A minibinder against an archaeal peptidase A2 domain, change by change

The starting design is a 94-residue minibinder that rests its second and third helices, plus a loop, against strands and loops of its target, a peptidase A2 domain-containing protein from a Thermoprotei archaeon. Every structure and every effect on binding described here is a computed prediction, not a measurement.

Target sequence: MKILYKRNMPIVRIRVKGLKGEKEYEAYLDTGASKCLVPEKDAEEIGLPYAGDMEIITGTGKDYIKLYKAIVKFLNKEYTILIFGKNLPEQAAIKAIVGRDILDNYKICFNGKAKEIEISELH

Starting binder sequence: MSVEEVLKKYGLKIEVEEKDGNYEIKLYKGKKVSESKIKASEFNVEEQLLFTLYALLQKFFSDEEARKIVNELEEAAKEEGSKNLLEYLLRKSQ

In silico complex, binder last:
Amino acid sequence: MKILYKRNMPIVRIRVKGLKGEKEYEAYLDTGASKCLVPEKDAEEIGLPYAGDMEIITGTGKDYIKLYKAIVKFLNKEYTILIFGKNLPEQAAIKAIVGRDILDNYKICFNGKAKEIEISELH
Amino acid sequence: MSVEEVLKKYGLKIEVEEKDGNYEIKLYKGKKVSESKIKASEFNVEEQLLFTLYALLQKFFSDEEARKIVNELEEAAKEEGSKNLLEYLLRKSQ
Repeated sequence: MKILYKRNMPIVRIRVKGLKGEKEYEAYLDTGASKCLVPEKDAEEIGLPYAGDMEIITGTGKDYIKLYKAIVKFLNKEYTILIFGKNLPEQAAIKAIVGRDILDNYKICFNGKAKEIEISELH
Repeated sequence: MSVEEVLKKYGLKIEVEEKDGNYEIKLYKGKKVSESKIKASEFNVEEQLLFTLYALLQKFFSDEEARKIVNELEEAAKEEGSKNLLEYLLRKSQ
């Protein structure tokens, strides 16, 4: 299937569901991210179970990012997975990321000239 | 309302068994079964059980109904003197 870029970025709408509610995001497809990411405040608001911290390496040394269990709906399929929770600046152009945890299920072509994504499911 | 009364209200049966370091969860609705596992060592495993049940219930109910059922089960377990629903289900599995 083909999906047009939004704001010149490879963005897909996702839904994240928790014990207290759900939120929709225009999420950036990020092959550099191992897991999906949503704001920490949203994860807690919609009741995603906190699942501990994961160590990450930054330019200044070791740091930690919170993990949450979530149901993520992407392209009409649902994934029950661990995702990152991290607050972003309120002015950020994107609030959520789709990582390799979901993207590895797909063959994806990013067509920068046409400003579109070609995506097909791997079985 | 007791846990068993909530289960009967929705036509459900839930089994939880600890085996090989996992909680094995089976949800029955009539003859249909859905199942999942969580590691017993998972952080916050009690809330993760509730979430797992929510995920299993969505196969048979709307998102809103699945959340309501999970909430009713947790409240019923506490009213029956259990610390949480996981404790209740493990005790009943013996």

In the binder's loop, F43 lies on target Y50, A51 and G52, and N44 hydrogen-bonds to the backbone of target Y50. Helix 2 presents E47, L50, F51 and Y54 to a largely nonpolar patch around target L19, P49 and I71, while Q58 hydrogen-bonds to target K17. From helix 3, D63 and R67 form salt bridges with target K17 and E22, respectively. Each design is compared with the template, meaning the best design so far, and all changes are in the binder.

The first design makes the change I14→A in strand 1, where the isoleucine has no steady contact with the target. This is predicted to be deleterious, and the template stays. Alanine makes no steady contact either, but binder F51 leaves target G18 and binder D63 comes near the like-charged target E78. The larger side chain may support the binder's own fold and so position the interface indirectly.

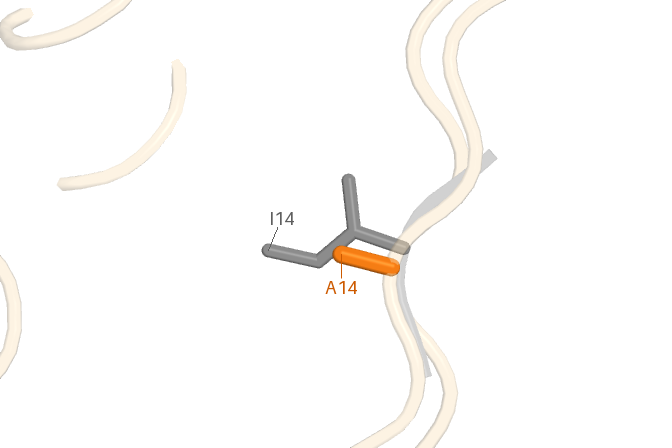
I14→A, with no target residue near enough to draw; close-ups show the old side chain in gray, the new one in orange and target residues in blue. Each close-up shows one of several predicted models, with close polar atoms joined by dashes; some don't hold up in repeat predictions, and the text doesn't count them.

Next comes F51→R in helix 2, replacing a ring that touches target G18, L19, P49, K69, A70 and I71. Predicted affinity decreases sharply, and the model cannot place the binder with confidence. A likely reason is that arginine brings a charge into a mostly nonpolar patch, next to the already positive target K69.

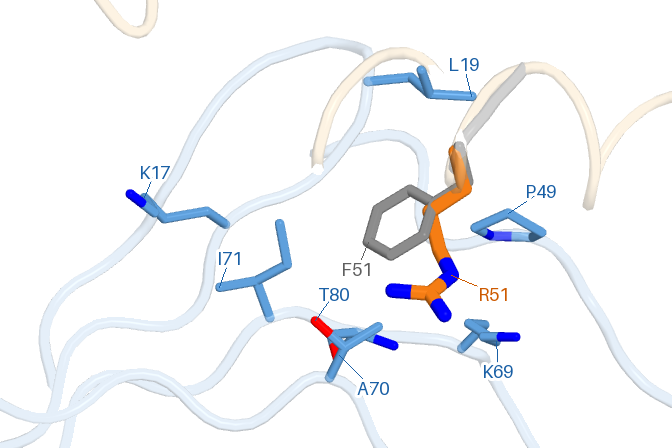
F51→R, with target residues including L19, P49, K69 and I71.

F51→V replaces the same ring, on the same patch, with a small branched side chain. The change is predicted to be beneficial, and this design becomes the template. Valine keeps the ring's partners except G18. Binder Q48 now reaches target K69 and binder A55 reaches target I71, while binder Y54 trades target L19 for K17 and binder R67 gives up a hydrogen bond to the target G21 backbone. A compact hydrophobic residue probably lets the helix settle so that its neighbours share in the packing.

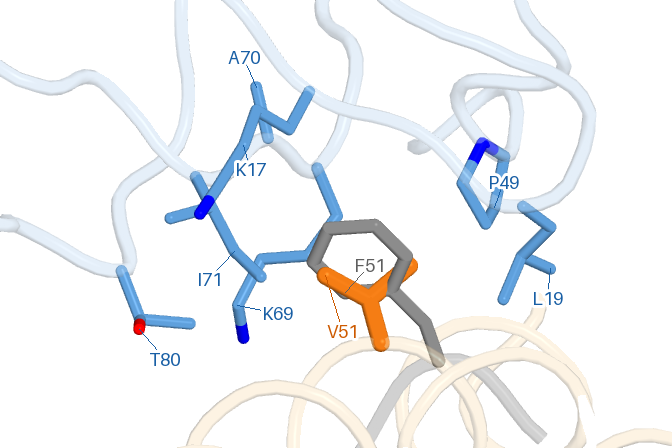
F51→V, with target residues including L19, P49, A70 and I71.

With V51 carried forward, L50→I alters the adjacent helix 2 residue, which leans on target L19. This is expected to hurt considerably. Isoleucine still touches L19, and binder Y54 regains it, but Y54 loses target K17, binder V51 loses target A70, and a hydrogen bond from binder Q58 to target E78 disappears. Shape seems to matter here: branching close to the backbone may nudge the helix out of position.

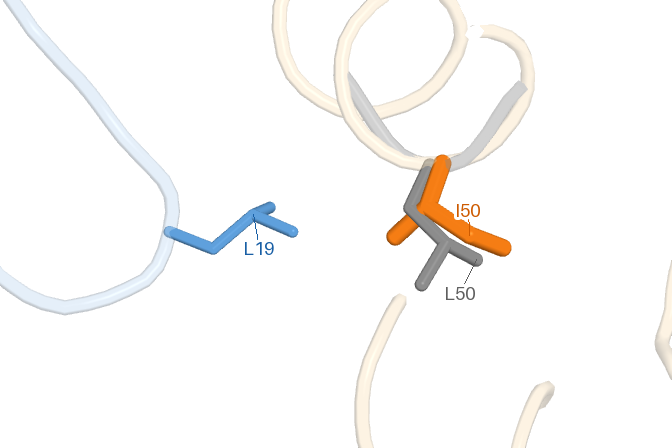
L50→I beside target L19.

In helix 3, R67→F replaces an arginine that, in the current template, touches target L19 and hydrogen-bonds to the backbone of target G18. The predicted effect is strongly negative, with no reliable placement of the binder. A rigid ring cannot donate that hydrogen bond and may fit poorly against the target's loop.

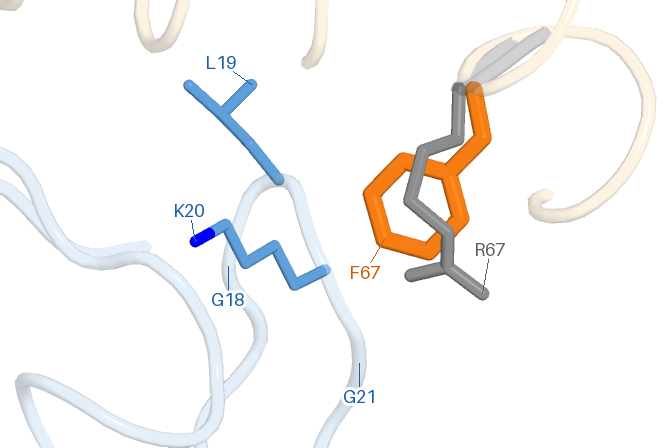
R67→F, with target G18, L19, K20 and G21.

F43→M changes the loop residue lying across target Y50, A51 and G52. It is predicted to be neutral, so the template keeps phenylalanine. Methionine covers the same residues, and its backbone hydrogen-bonds to that of target A51. Elsewhere, binder V51, Q58 and R67 lose contacts with target A70, E78 and L19, respectively. The position apparently accepts a sizeable hydrophobic side chain without requiring a ring.

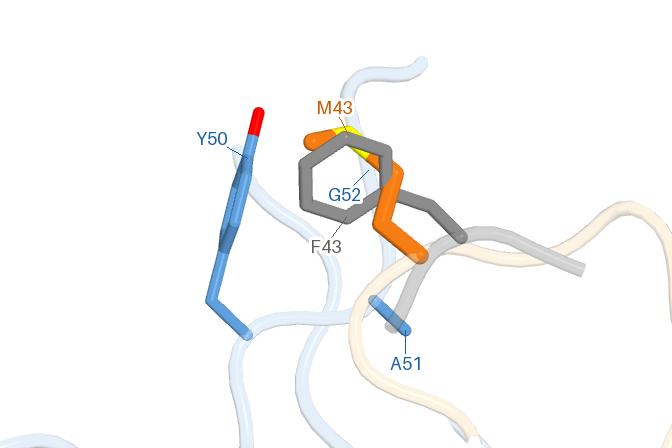
F43→M, with target Y50, A51 and G52.

E47→I swaps the helix 2 glutamate that rests against target P49 for a hydrophobic residue. The change is predicted to weaken binding greatly. Isoleucine touches P49 too, and nothing else is gained or lost, so the contacts do not explain the result. One possibility is that glutamate helps stabilize the start of the helix, where negative charge is generally favorable.

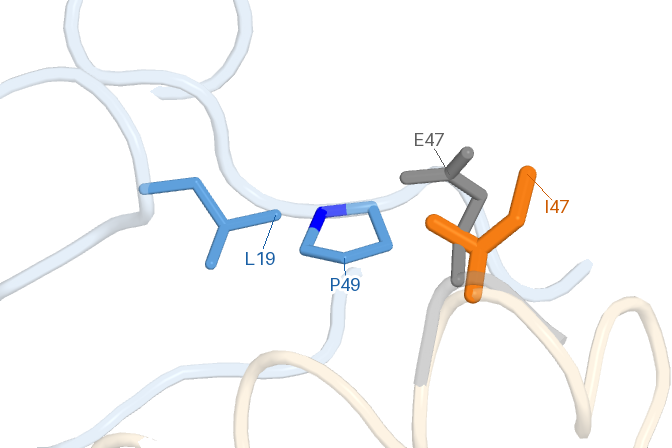
E47→I, with target L19 and P49.

R67→S puts a short polar residue in place of the arginine that meets target L19 and the G18 backbone. Predicted affinity falls steeply, and no dependable binding arrangement emerges. Serine can form hydrogen bonds, but it is probably too short to reach that backbone or cover L19.

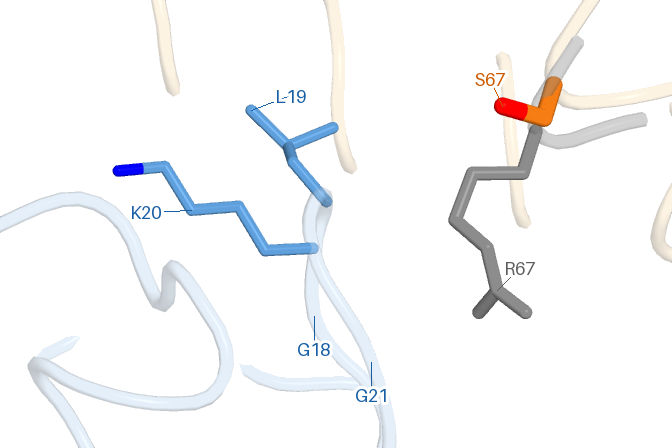
R67→S, with target G18, L19, K20 and G21.

The next design, E42→P, changes a loop residue that only grazes target L82. It is predicted to be highly deleterious. Proline has no steady target contact, and binder F43 loses target Y50, binder Q48 its hydrogen bond to target K69, and binder Y54 its contact with target K17. Proline restricts the backbone, so it may reshape the loop that presents F43 and leads into helix 2.

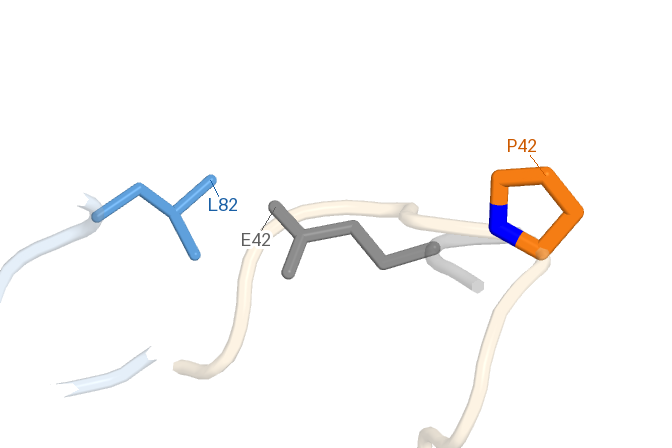
E42→P near target L82.

Y54→R replaces the helix 2 tyrosine that sits against target K17, G18 and I71. This is expected to hurt badly, and the binder's position becomes uncertain. Tyrosine offers a broad, uncharged face to the isoleucine and the hydrocarbon part of the lysine. Arginine likely packs less well and brings positive charge close to K17.

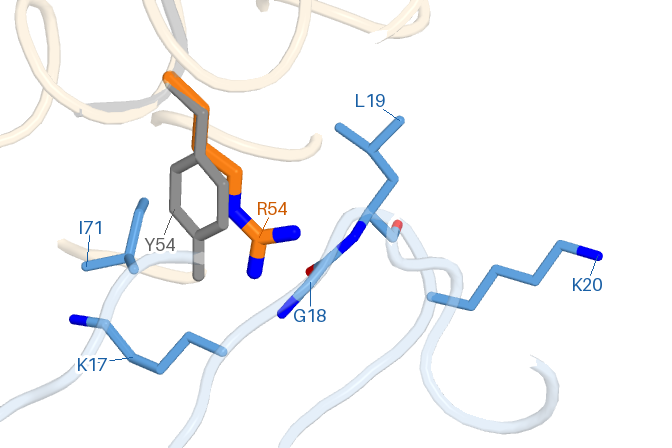
Y54→R, with target residues including K17, G18 and I71.

D63→L removes a helix 3 aspartate that touches target K17 and forms a salt bridge with it, while also lying near the like-charged target E22. The predicted effect is negative and large, leaving no trustworthy model of the complex. Leucine can pair with neither charged residue, and its nonpolar bulk may crowd them or shield them from water.

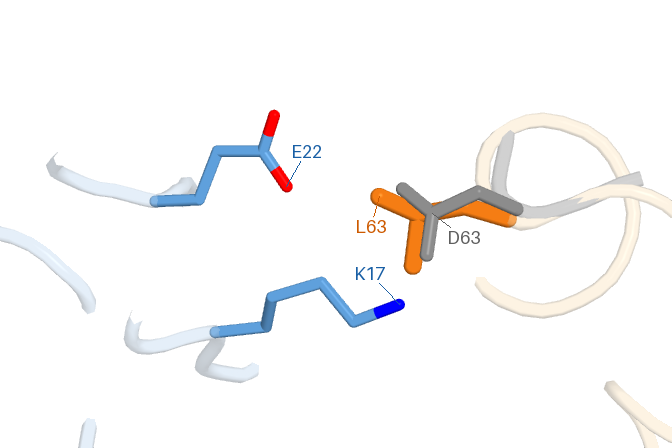
D63→L, with target K17 and E22.

In strand 3, I38→T changes a residue that just brushes target K69. Predicted affinity is essentially unchanged, and the change is not kept. Threonine brushes K69 in the same way. It shares isoleucine's branched, strand-friendly shape, which may be enough at the edge of the interface.

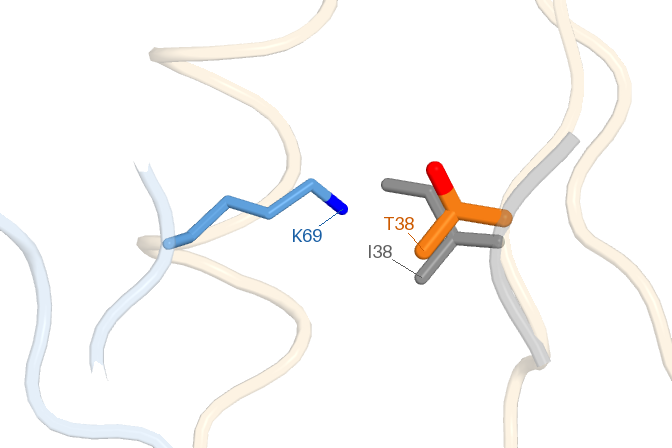
I38→T near target K69.

D63→S returns to the aspartate that pairs with target K17 and sits close to target E22. This change is predicted to strengthen binding, and it joins V51 in the template. Serine gives up the salt bridge but hydrogen-bonds to E22, and binder N71 gains a hydrogen bond to the backbone of target L19. Turning a repulsion into a hydrogen bond seems to be worth more than the lost charge pair. Since leucine also removed the charge, being small and polar is probably what counts.

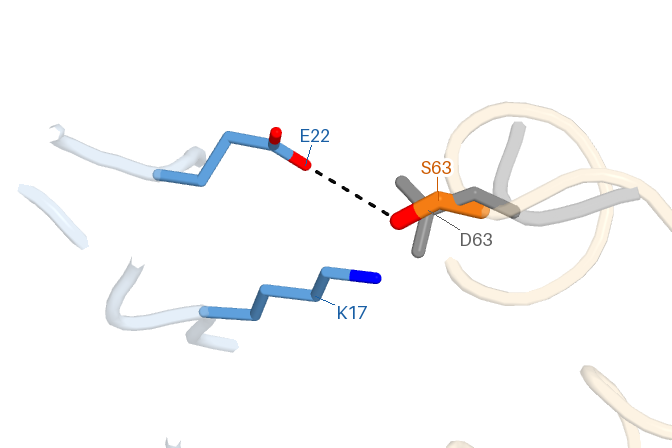
D63→S, with target K17 and E22.

In the updated template, binder R67 runs along target L19, K20 and G21 and forms a salt bridge with target E22. R67→E reverses its charge. Predicted affinity decreases drastically, and the binder has no well-defined place on the target. Glutamate would face the negative E22, presumably replacing attraction with repulsion.

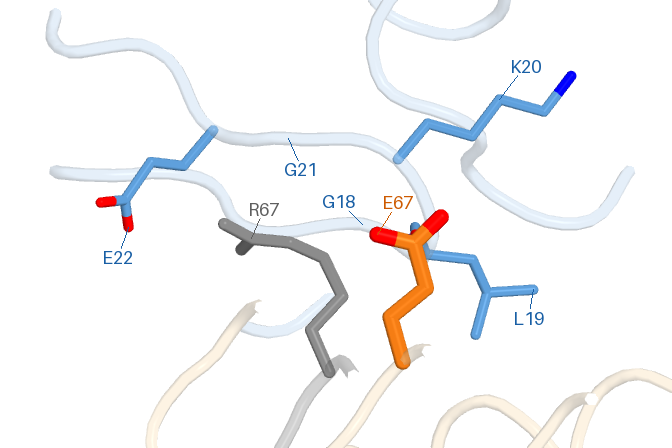
R67→E, with target residues including L19, K20, G21 and E22.

E47→R reverses another charge, at the glutamate resting on target P49. The change is predicted to be severely deleterious. Arginine keeps P49 and binder A55 picks up target T80, but binder Q58 and S63 lose their hydrogen bonds to target E78 and E22, and binder R67 leaves target G21. These distant losses suggest a shift of the whole binder. As with isoleucine, touching P49 is not enough, and the negative charge may be what is missing.

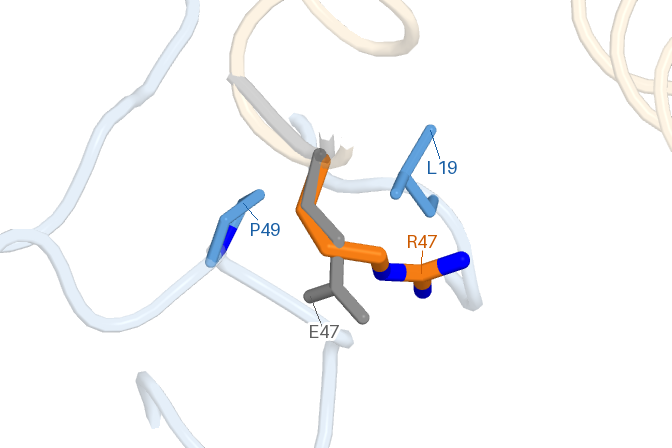
E47→R, with target L19 and P49.

L50→W places a large ring where leucine meets target L19. The predicted effect is markedly negative. Tryptophan still touches L19, but binder S63 loses its hydrogen bond to target E22 and binder R67 loses target K20. The extra bulk may push helix 3 away from its partners. Together with the isoleucine result, this suggests a space that suits leucine's particular shape.

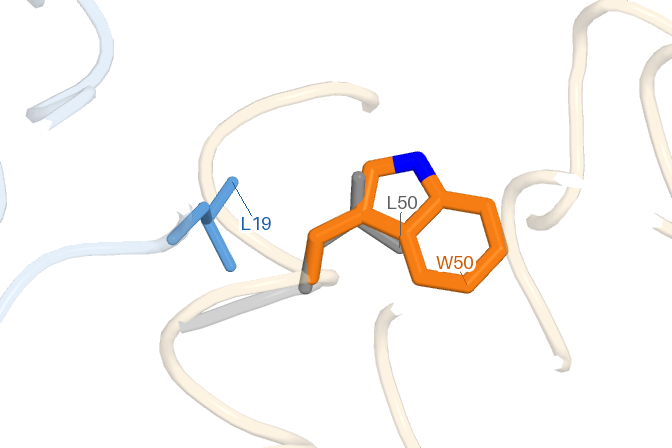
L50→W beside target L19.

R67→L substitutes a flexible hydrophobic residue for the arginine that lines target L19, K20 and G21 and pairs with target E22. It is expected to hurt, though less severely than the other changes at this position, and the template stays. Leucine retains only L19. Binder Y54 loses target K17, and binder Q58 and S63 lose their hydrogen bonds to target E78 and E22. Leucine can perhaps imitate arginine's hydrocarbon stem, but it has no substitute for the charged tip.

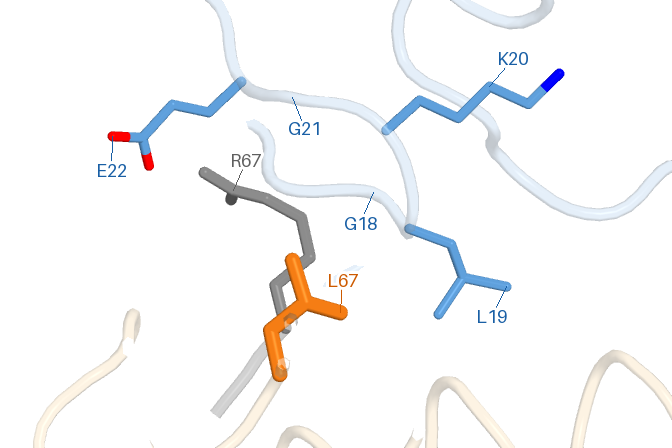
R67→L, with target residues including L19, K20, G21 and E22.

The best design overall is the starting design with F51→V + D63→S. It is predicted to bind far more strongly than the start, and its interface is modelled with confidence.

Final binder sequence: MSVEEVLKKYGLKIEVEEKDGNYEIKLYKGKKVSESKIKASEFNVEEQLLVTLYALLQKFFSSEEARKIVNELEEAAKEEGSKNLLEYLLRKSQ

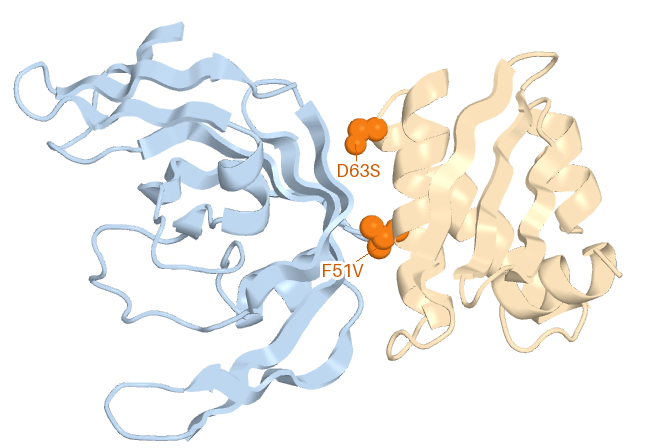
The whole final complex, with the target in pale blue, the binder in pale orange and the side chains that differ from the start as orange spheres.

For this target, the predictions favor a closely fitted nonpolar centre on helix 2. Binder position 51 does best with compact valine against target L19, P49, K69, A70 and I71, flanked by leucine at 50 on target L19 and tyrosine at 54 on target K17, G18 and I71. Binder A55 adds to this packing, and either phenylalanine or methionine at 43 covers target Y50 to G52.

Around that centre, they favor polar side chains with the right reach and charge: small, uncharged serine at binder 63 and long, positive arginine at 67, both engaging target E22. Glutamate is preferred at 47, although the reason is uncertain. Binder N44, Q48, Q58 and N71 supply further hydrogen bonds, but their individual importance is untested.

The predictions argue against arginine at binder 47, 51 or 54, isoleucine at 47 or 50, tryptophan at 50, leucine at 63 and every tested replacement of R67. They also disfavor proline at 42 and alanine at 14, so even residues with little or no target contact deserve care.